# Fitting an antibody to ferrous iron transport protein A

An arginine stands out at this site on ferrous iron transport protein A from Eubacteriales, placing a positive charge in the loop just before a largely hydrophobic strand. An antibody Fv was modelled against this surface.

Target sequence: MELGLDAMAPGQRGRIATLVGSGPMARRLGDLGFVQGTGITCLYRSPAGDPTAYGIRGTVIALRKQDAARVRVRL

Starting Fv: VH: QVQLQQSGPELVKPGVSVKISCKASGYDFTTLQLYWVKQRPGQGLEWIGWIIPLFRYAKYNEKFKGKATLTADTSSSTASMQLSSLTSEDSAVYFCARNALSGLHYWGQGTSVTVSS VL: DIVLTQSPASLAVSLGQRATISCRASESFDDDDDTNFNWYQQKPGQPPKLLIYRDSNLASGIPARFSGSGSRTDFTLTINPVEADDVATYYCQQFDVPSQTFGSGTKLEIK

Folding the sequences together gives this model.
């Protein structure tokens, strides 16, 4: 089942399926390891509902919904 | 260019608190982990904790829970660490460091804290 | 809790020869988790400097005579050839979410 990264709930694990779009943000995410097959975990969502912290390649990064939505994951 | 500039040396008495700061520039301060590391004189490195400034999401080494408190002010791009109830064991150099690609690529210059009676 | 044991605690190496520093983790992570081992160099009065990240990647500006290798619980930093500028203390680090640990350190001296 494939969904946007922004739709992952805290505690869920998945693998990157694809990164939607191009340009500086897409390149930045790719450089951080947002490439096909990489494992990703949803760690914590702010009480306000945005942003969300994700674990990828031993690193924690916060993404807002609009940026997380560019990433497709397979659970 | 990434820079982490820390506040100056602190000479303090036992039992009080101290707050040291780390001002970041040259990168997106808000979305990535900023680490704090302790080094006592002639000793190795100890991880204290990290914070993601955007929503102050922090994790601590269990040894430092209750001792260290991490905060961040995104408007000034400044991370801070408060050390409470100081003892001589807290005399050390404290570093901030920026995580990138699972490594601490950029380090502040260090802040010396000396706890003396 | 992960404990990183470095060996040796100190070593003396002649200029132009190979130095080998070992780091052993008390636990192995066998799942898809990307446990990362890093190496740092520290000279007196300076902050640590990243040499190797994610096991074997050379950090920006670090000469190729530094290399990292290893797997599971056993990791090695190799300096070949050793130059005078390499006199320092070296630390390994296991970098994993949510915990991080530094090794005890290895002093390198020129013989």
């Amino acid at each position: 089942m494939e969904l946007g990264l922004d739709a992952m709930a805290p505690g869920q694990r998945g693998r990157i399926a694809t990164l939607v779009g191009s340009g500086p943000m897409a390149r930045r995410l790719g450089d951080l390891g947002f490439v096909q097959g990489t494992g990703i975990t949803c760690l914590y969502r702010s009480p306000a509902g945005d942003p969300t912290a994700y674990g990828i390649r031993g690193t924690v990064i916060a993404l807002r919904k609009q940026d997380a939505a560019r990433v497709r994951v397979r659970l | 260019q990434v820079q982490l500039q820390q506040s100056g040396p602190e000479l303090v008495k036992p039992g009080v608190s101290v707050k040291i700061s780390c001002k970041a520039s040259g990168y997106d301060f808000t979305t990535l982990q900023l680490y704090w590391v302790k080094q006592r004189p002639g000793q190795g490195l100890e991880w204290i904790g990290w914070i993601i400034p955007l929503f102050r999401y922090a994790k601590y080494n269990e040894k430092f829970k209750g001792k260290a408190t991490l905060t961040a002010d995104t408007s000034s791009s400044t991370a801070s660490m408060q050390l409470s109830s100081l003892t001589s064991e807290d005399s050390a150099v404290y570093f901030c460091a920026r995580n990138a690609l699972s490594g601490l690529h950029y380090w502040g210059q260090g802040t010396s804290v000396t706890v003396s009676s | 809790d992960i404990v990183l044991t470095q060996s040796p605690a100190s070593l003396a190496v002649s200029l132009g020869q190979r130095a080998t520093i070992s780091c052993r983790a008390s636990e192995s992570f066998d799942d898809d988790d990307d446990t990362n081992f890093n190496w740092y160099q520290q000279k007196p009065g300076q902050p640590p400097k990243l040499l190797i990240y994610r096991d074997s990647n050379l950090a920006s500006g670090i000469p190729a005579r530094f290399s990292g290798s290893g797997s599971r619980t056993d990791f090695t930093l190799t300096i070949n050839p050793v130059e005078a500028d390499d006199v320092a203390t070296y630390y390994c680090q296991q970098f994993d979410v949510p915990s991080q640990t530094f090794g005890s350190g290895t002093k390198l001296e020129i013989k």

All structures and outcomes described here were computed, and none was tested experimentally. Antibody residues carry H: or L: for the heavy or light chain and are numbered sequentially along each chain, while target residues have no prefix. Each mutant was built on the current lead, initially the starting Fv, and compared with it.

## CDR-H2 and the Tyr44 patch

In H:Phe55Tyr/H:Tyr57Asp/H:Ser102His, the original phenylalanine lay against Tyr44, Ser46, Pro51, Ala53 and Ala62, the tyrosine against Tyr44 and Ala53, and the serine hydrogen-bonded to the Arg57 backbone. The mutant scored below the lead. H:His102 added contacts with Arg57, but H:Asp57 found no stable partner, so lost aromatic packing may have outweighed the gain.

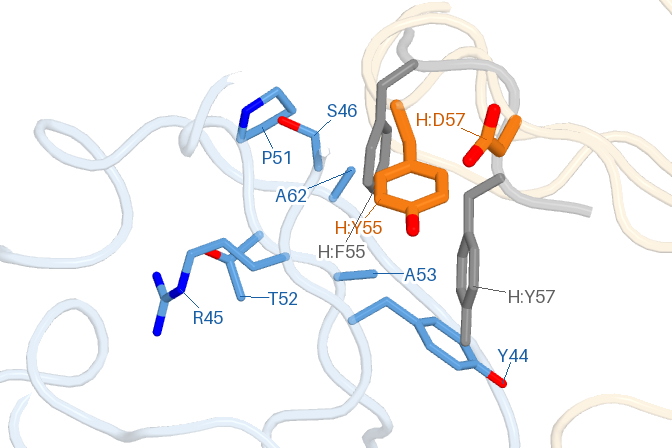
H:Phe55Tyr/H:Tyr57Asp near Tyr44, Pro51 and Ala53, with old side chains gray, new ones orange and target residues blue. Only one of the repeated predictions is pictured each time, with dashes for its possible hydrogen bonds; the description keeps to bonds found in a majority of the models.

H:Leu54Phe/H:Tyr57Phe/L:Arg54Met/L:Phe95Tyr changed residues that respectively touched Pro51, covered Tyr44 and Ala53, sat near Arg57 and grazed Gly58. The calculation strongly disfavored it. No reliable binding pose emerged, leaving no contacts to explain the loss.

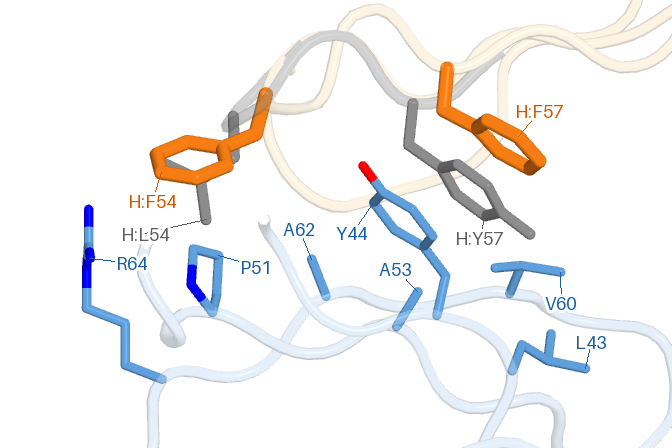
H:Leu54Phe/H:Tyr57Phe beside Tyr44, Pro51 and Ala53.

## The Val60 strand and its flanks

H:Gln33Glu altered a CDR-H1 glutamine that rested on Val60 and hydrogen-bonded to its backbone. Predicted affinity decreased sharply, and the Fv could not be placed with confidence. Glutamate has nearly the same shape, but its side chain is charged and cannot donate a hydrogen bond, which probably made it a poor partner for this strand.

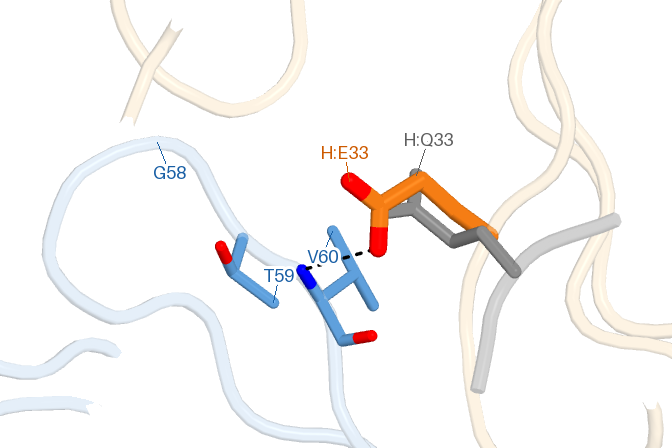
H:Gln33Glu beside Gly58, Thr59 and Val60.

In H:Leu32Met/H:Ile52Leu/L:Asp32Glu/L:Arg54Gln, the leucine had touched Ile61 and the isoleucine Val60 and Ile61, while the aspartate had no lasting contact and the arginine lay near Arg57. The modelled interface deteriorated. H:Met32 reached target Leu32 and L:Gln54 hydrogen-bonded to Arg57, but H:Leu52 traded Val60 and Ile61 for Ala62, possibly loosening the hold on the strand.

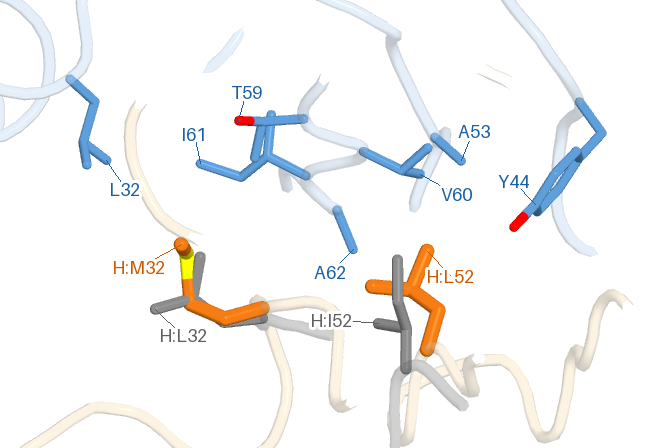
H:Ile52Leu/H:Leu32Met with target Leu32, Val60, Ile61 and Ala62.

L:Arg54Thr removed only the CDR-L2 positive charge next to Arg57. Predicted affinity was essentially unchanged, and the lead was retained. Threonine made no steady contact, and the result suggested that the neighboring like charges had cost little.

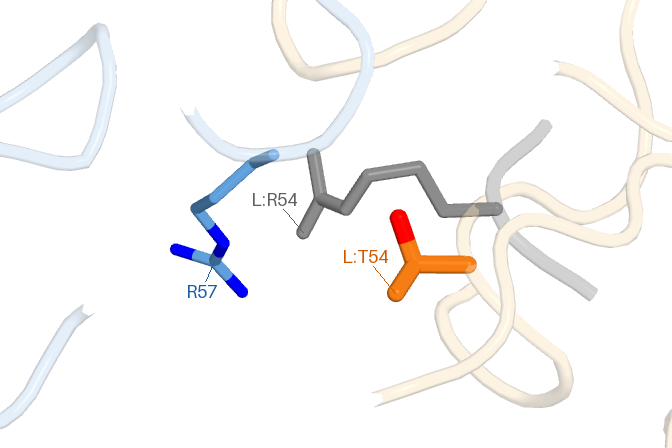
L:Arg54Thr beside Arg57.

H:Thr31Glu replaced a threonine that hydrogen-bonded to Arg28 in a target helix and paired backbone to backbone with Ala62. It scored about level with the lead and was set aside. Glutamate kept the backbone bond and formed a salt bridge with Arg28, but it also approached Asp67, so attraction and repulsion may have cancelled.

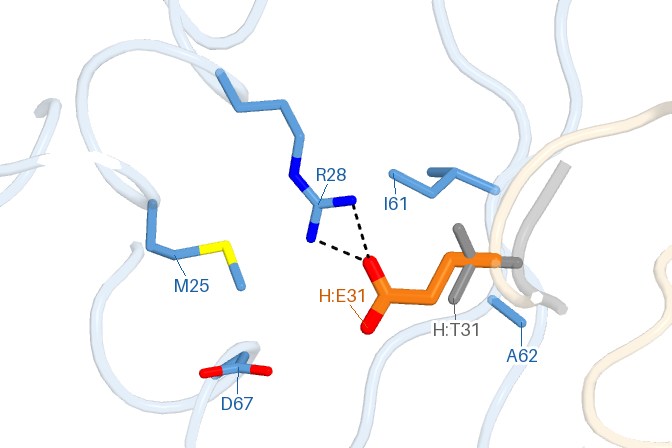
H:Thr31Glu among Arg28, Ala62 and Asp67.

H:Phe55Leu exchanged the CDR-H2 ring lying on Tyr44, Ser46, Pro51, Ala53 and Ala62 for a smaller, branched side chain. This mutant was predicted to bind more tightly and became the current lead. Leucine touched the same residues, so the contacts alone did not explain the gain; it may simply have fitted the patch with less strain.

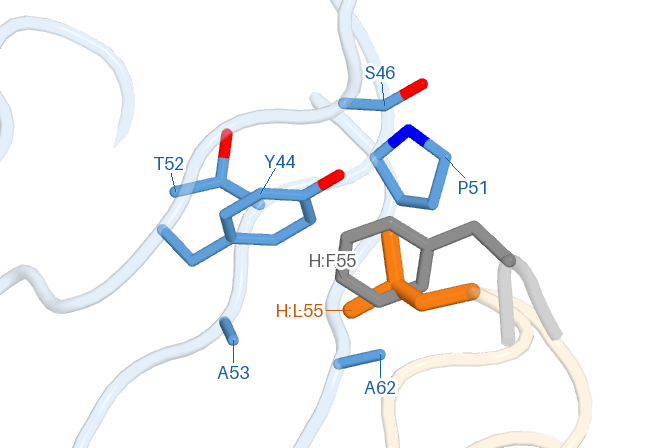
H:Phe55Leu against Tyr44, Ser46, Pro51, Ala53 and Ala62.

H:Leu32Glu/H:Trp50Leu/L:Arg54Asp changed the leucine on Ile61, the tryptophan on Val60 and the arginine near Arg57. It scored far below the lead and gave no dependable pose. Putting a charge beside Ile61 while shrinking the cover over Val60 plausibly disrupted the hydrophobic center, though neither substitution was tested alone.

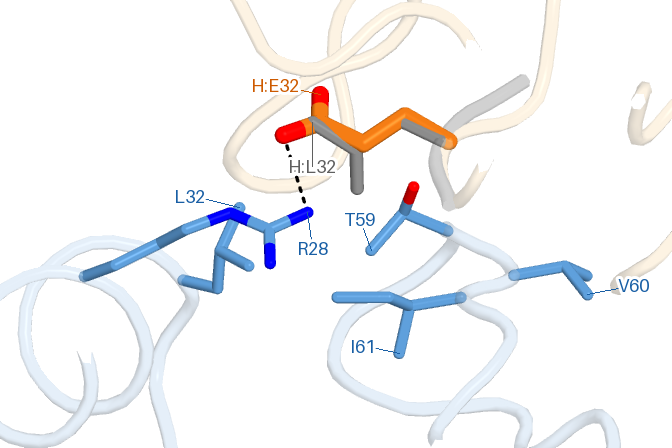
H:Leu32Glu near target Leu32, Val60 and Ile61.

## CDR-H3 and the light-chain loops

In H:Leu101Asn/L:Asp32Gly/L:Phe95Ser, the leucine had only brushed target Asp31 and Leu32, the aspartate had no regular partner, and the phenylalanine had rested on Gly58. Predicted affinity increased, and all three substitutions were carried forward. H:Asn101 and H:Ser102 bonded through their backbones to Thr59, the serine giving up its bond to Arg57. L:Asp34 formed a salt bridge with Arg57, and L:Asn36 bonded to the Gly58 backbone. Together, the substitutions may have let the loops settle into a better polar fit.

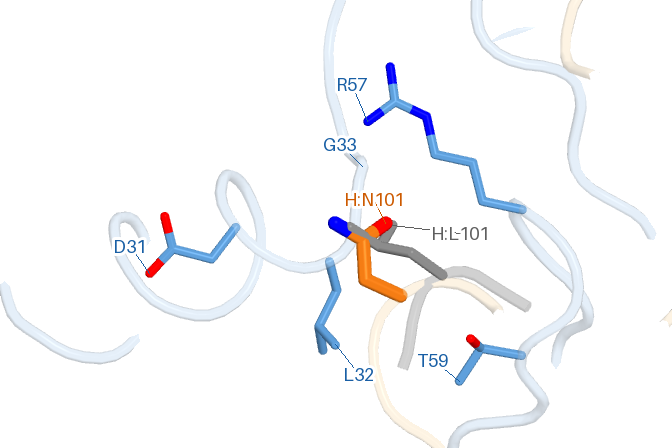
H:Leu101Asn with target Asp31, Leu32 and Thr59.

L:Asp33Gly removed a CDR-L1 side chain that formed a salt bridge with Arg15. The calculation showed no clear preference, so the aspartate stayed. Both that bridge and the one from L:Asp34 to Arg57 disappeared, while the L:Gly32 backbone bonded to Arg15. The new bond may have compensated, and salt bridges exposed to water often contribute little.

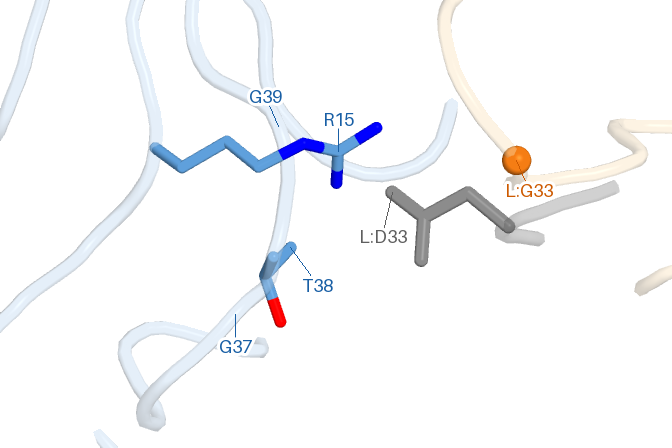
L:Asp33Gly beside Arg15 and Gly37.

## CDR-H1 and CDR-H2 around Ala62

H:Thr31Ile/H:Leu54Glu/H:Tyr57Leu/L:Val97Phe replaced the threonine bonded to Arg28 and Ala62, the leucine on Pro51, the tyrosine on Tyr44 and Ala53, and the valine on Leu43, Gly58 and Val60. The mutant was predicted to bind more weakly. H:Glu54 gained a salt bridge with Arg64, but H:Ile31 lost the Arg28 bond, H:Leu57 lost Ala53 and L:Phe97 lost Gly58. The new charge pair apparently could not offset these scattered losses.

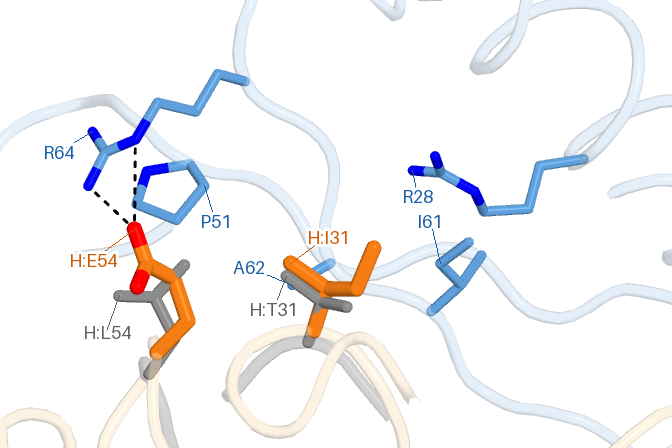
H:Thr31Ile/H:Leu54Glu with Arg28, Pro51, Ala62 and Arg64.

H:Thr31Ile/H:Gln33Ser/H:Ile52Leu/L:Phe29Val changed the same threonine, the glutamine on Thr59 and Val60, the isoleucine on Val60, and a phenylalanine without steady target contact. The modelled interface improved, making this the current lead. H:Ser33 bonded to the Val60 backbone through both its side chain and its main chain, H:Leu52 spread over Ala53, Val60, Ile61 and Ala62, and H:Tyr35 bonded to the Gly58 backbone. H:Ile31 and H:Leu52 had each appeared in a disfavored mutant, so context probably mattered; the short serine may have allowed a closer approach to the strand.

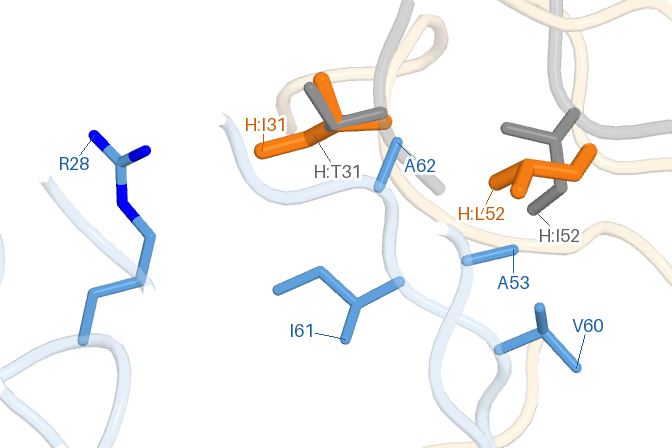
H:Thr31Ile/H:Ile52Leu with Arg28, Ala53, Val60, Ile61 and Ala62.

In H:Leu32Tyr/H:Tyr35Val/H:Leu55Tyr/H:Tyr57Phe, H:Leu32 had touched target Leu32 and Ile61, H:Tyr35 had bonded to Gly58, and the CDR-H2 pair had covered Tyr44, Pro51 and Ala53. Predicted affinity decreased greatly. H:Tyr55 bonded to the backbones of Pro51 and Thr52, but H:Tyr32 lost Ile61, H:Val35 lost Gly58, and H:Asn99 lost contacts with Gly58 and Thr59. Damage to this central network was the likely cost.

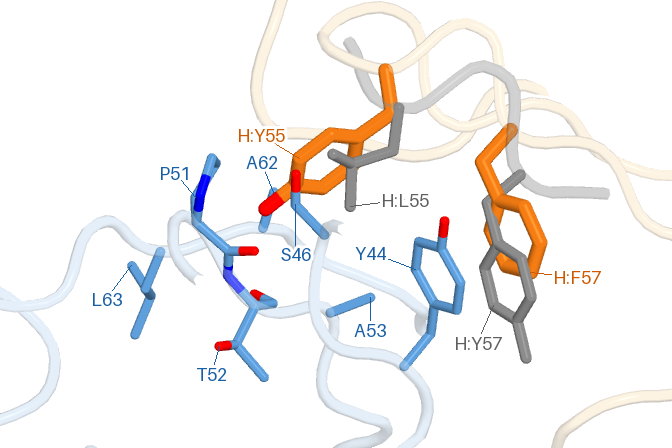
H:Leu55Tyr/H:Tyr57Phe near Tyr44, Pro51, Thr52 and Ala53.

## The Arg57 loop and the surrounding strands

H:Ala100Lys/H:Leu104Met/L:Asn36Leu/L:Pro98Tyr involved lightly engaged residues: the alanine grazed Thr59, the asparagine now only grazed Arg57, and the others had no persistent contact. The calculation favored the mutant, and it became the current lead. L:Leu36 lay against Arg57, L:Tyr98 reached Leu43, and H:Asn101 bonded to the backbone of target Asp31. Since H:Lys100 and H:Met104 made little or no contact, the added light-chain packing was a plausible cause; arginine offers a nonpolar stem as well as a charge.

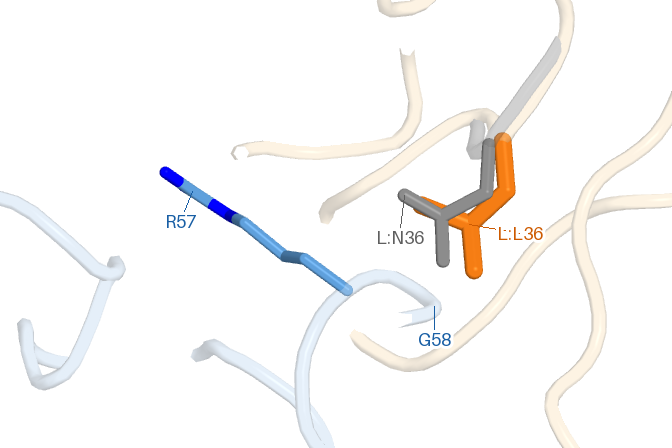
L:Asn36Leu beside Arg57 and Gly58.

H:Asp28Ser/H:Leu52Phe/H:Tyr57Asp/L:Asp33Gly replaced the aspartate paired with Arg28, the leucine over the Val60 strand, the tyrosine on Tyr44, and the aspartate engaging Arg15 and Gly37. The mutant was predicted to bind much more weakly. H:Phe52 kept the same partners and H:Asp57 hydrogen-bonded to Tyr44, but the salt bridges to Arg28 and Arg15 vanished. L:Asp33Gly alone had been neutral in an earlier lead, so the combined losses, or crowding by the larger ring, may have been responsible.

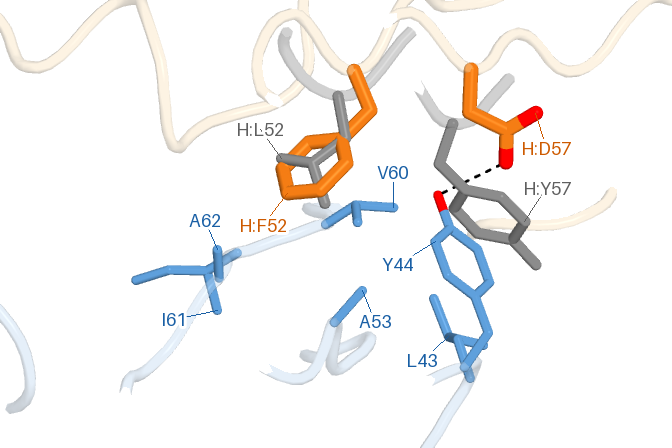
H:Leu52Phe/H:Tyr57Asp with Tyr44, Ala53, Val60 and Ala62.

In H:Asn99His/H:Lys100Ser/L:Ser95Thr, the asparagine had rested on Gly58 and hydrogen-bonded to both the backbone and side chain of Thr59. The lysine had skimmed target Leu32 and Thr59, and the serine Gly58. The mutant scored below the lead. Histidine kept the main-chain bond to Thr59 and gained one to the Gly58 backbone, but lost the side-chain bonds to Thr59, suggesting that the compact amide suited this spot better.

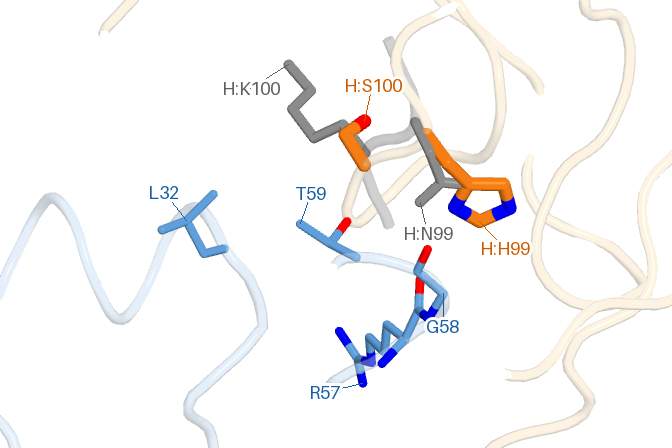
H:Asn99His/H:Lys100Ser near Arg57, Gly58 and Thr59.

## The whole interface

The best design was the lead established by H:Ala100Lys/H:Leu104Met/L:Asn36Leu/L:Pro98Tyr. It also carried H:Phe55Leu, H:Leu101Asn/L:Asp32Gly/L:Phe95Ser and H:Thr31Ile/H:Gln33Ser/H:Ile52Leu/L:Phe29Val. It scored far above the starting Fv, and its interface was predicted with confidence.

Final Fv: VH: QVQLQQSGPELVKPGVSVKISCKASGYDFTILSLYWVKQRPGQGLEWIGWILPLLRYAKYNEKFKGKATLTADTSSSTASMQLSSLTSEDSAVYFCARNKNSGMHYWGQGTSVTVSS VL: DIVLTQSPASLAVSLGQRATISCRASESVDDGDDTLFNWYQQKPGQPPKLLIYRDSNLASGIPARFSGSGSRTDFTLTINPVEADDVATYYCQQSDVYSQTFGSGTKLEIK

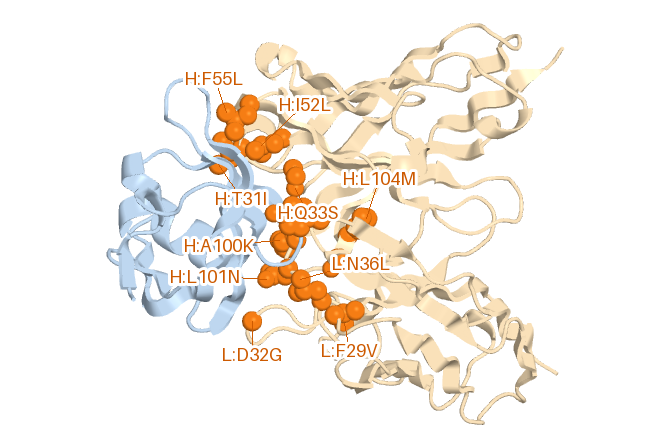
The final complex, with the target pale blue, the antibody pale orange and side chains that differ from the start as orange spheres.

The predictions favored a binder that combined hydrogen bonds to the backbone from Arg57 to Ala62 with hydrophobic cover over the same stretch. Neutral polar residues supplied most of the bonds: H:Ser33 at Val60, H:Tyr35 at Gly58, H:Asn99 at Thr59 and H:Ser102 at Arg57. Position H:31 met Ala62 through its backbone and tolerated different side chains. H:Leu32, H:Trp50, H:Leu52 and L:Val97 covered Val60 and Ile61.

On the Tyr44 patch, the calculation preferred leucine to phenylalanine at H:55, the only gain traced to a single substitution. Every mutant that replaced H:Tyr57 was disfavored, although each carried other changes. Around this center, the favored design packed L:Leu36 against Arg57 and L:Tyr98 against Leu43, and met the target's arginines with aspartates, though individual charge pairs seemed to matter little where tested alone.

The predictions argued most directly against glutamate at H:33. More tentatively, they discouraged charge or extra bulk at H:32, smaller side chains at H:35 and H:50, an aromatic ring at H:52, and giving up central packing or hydrogen bonds for a new contact at the rim.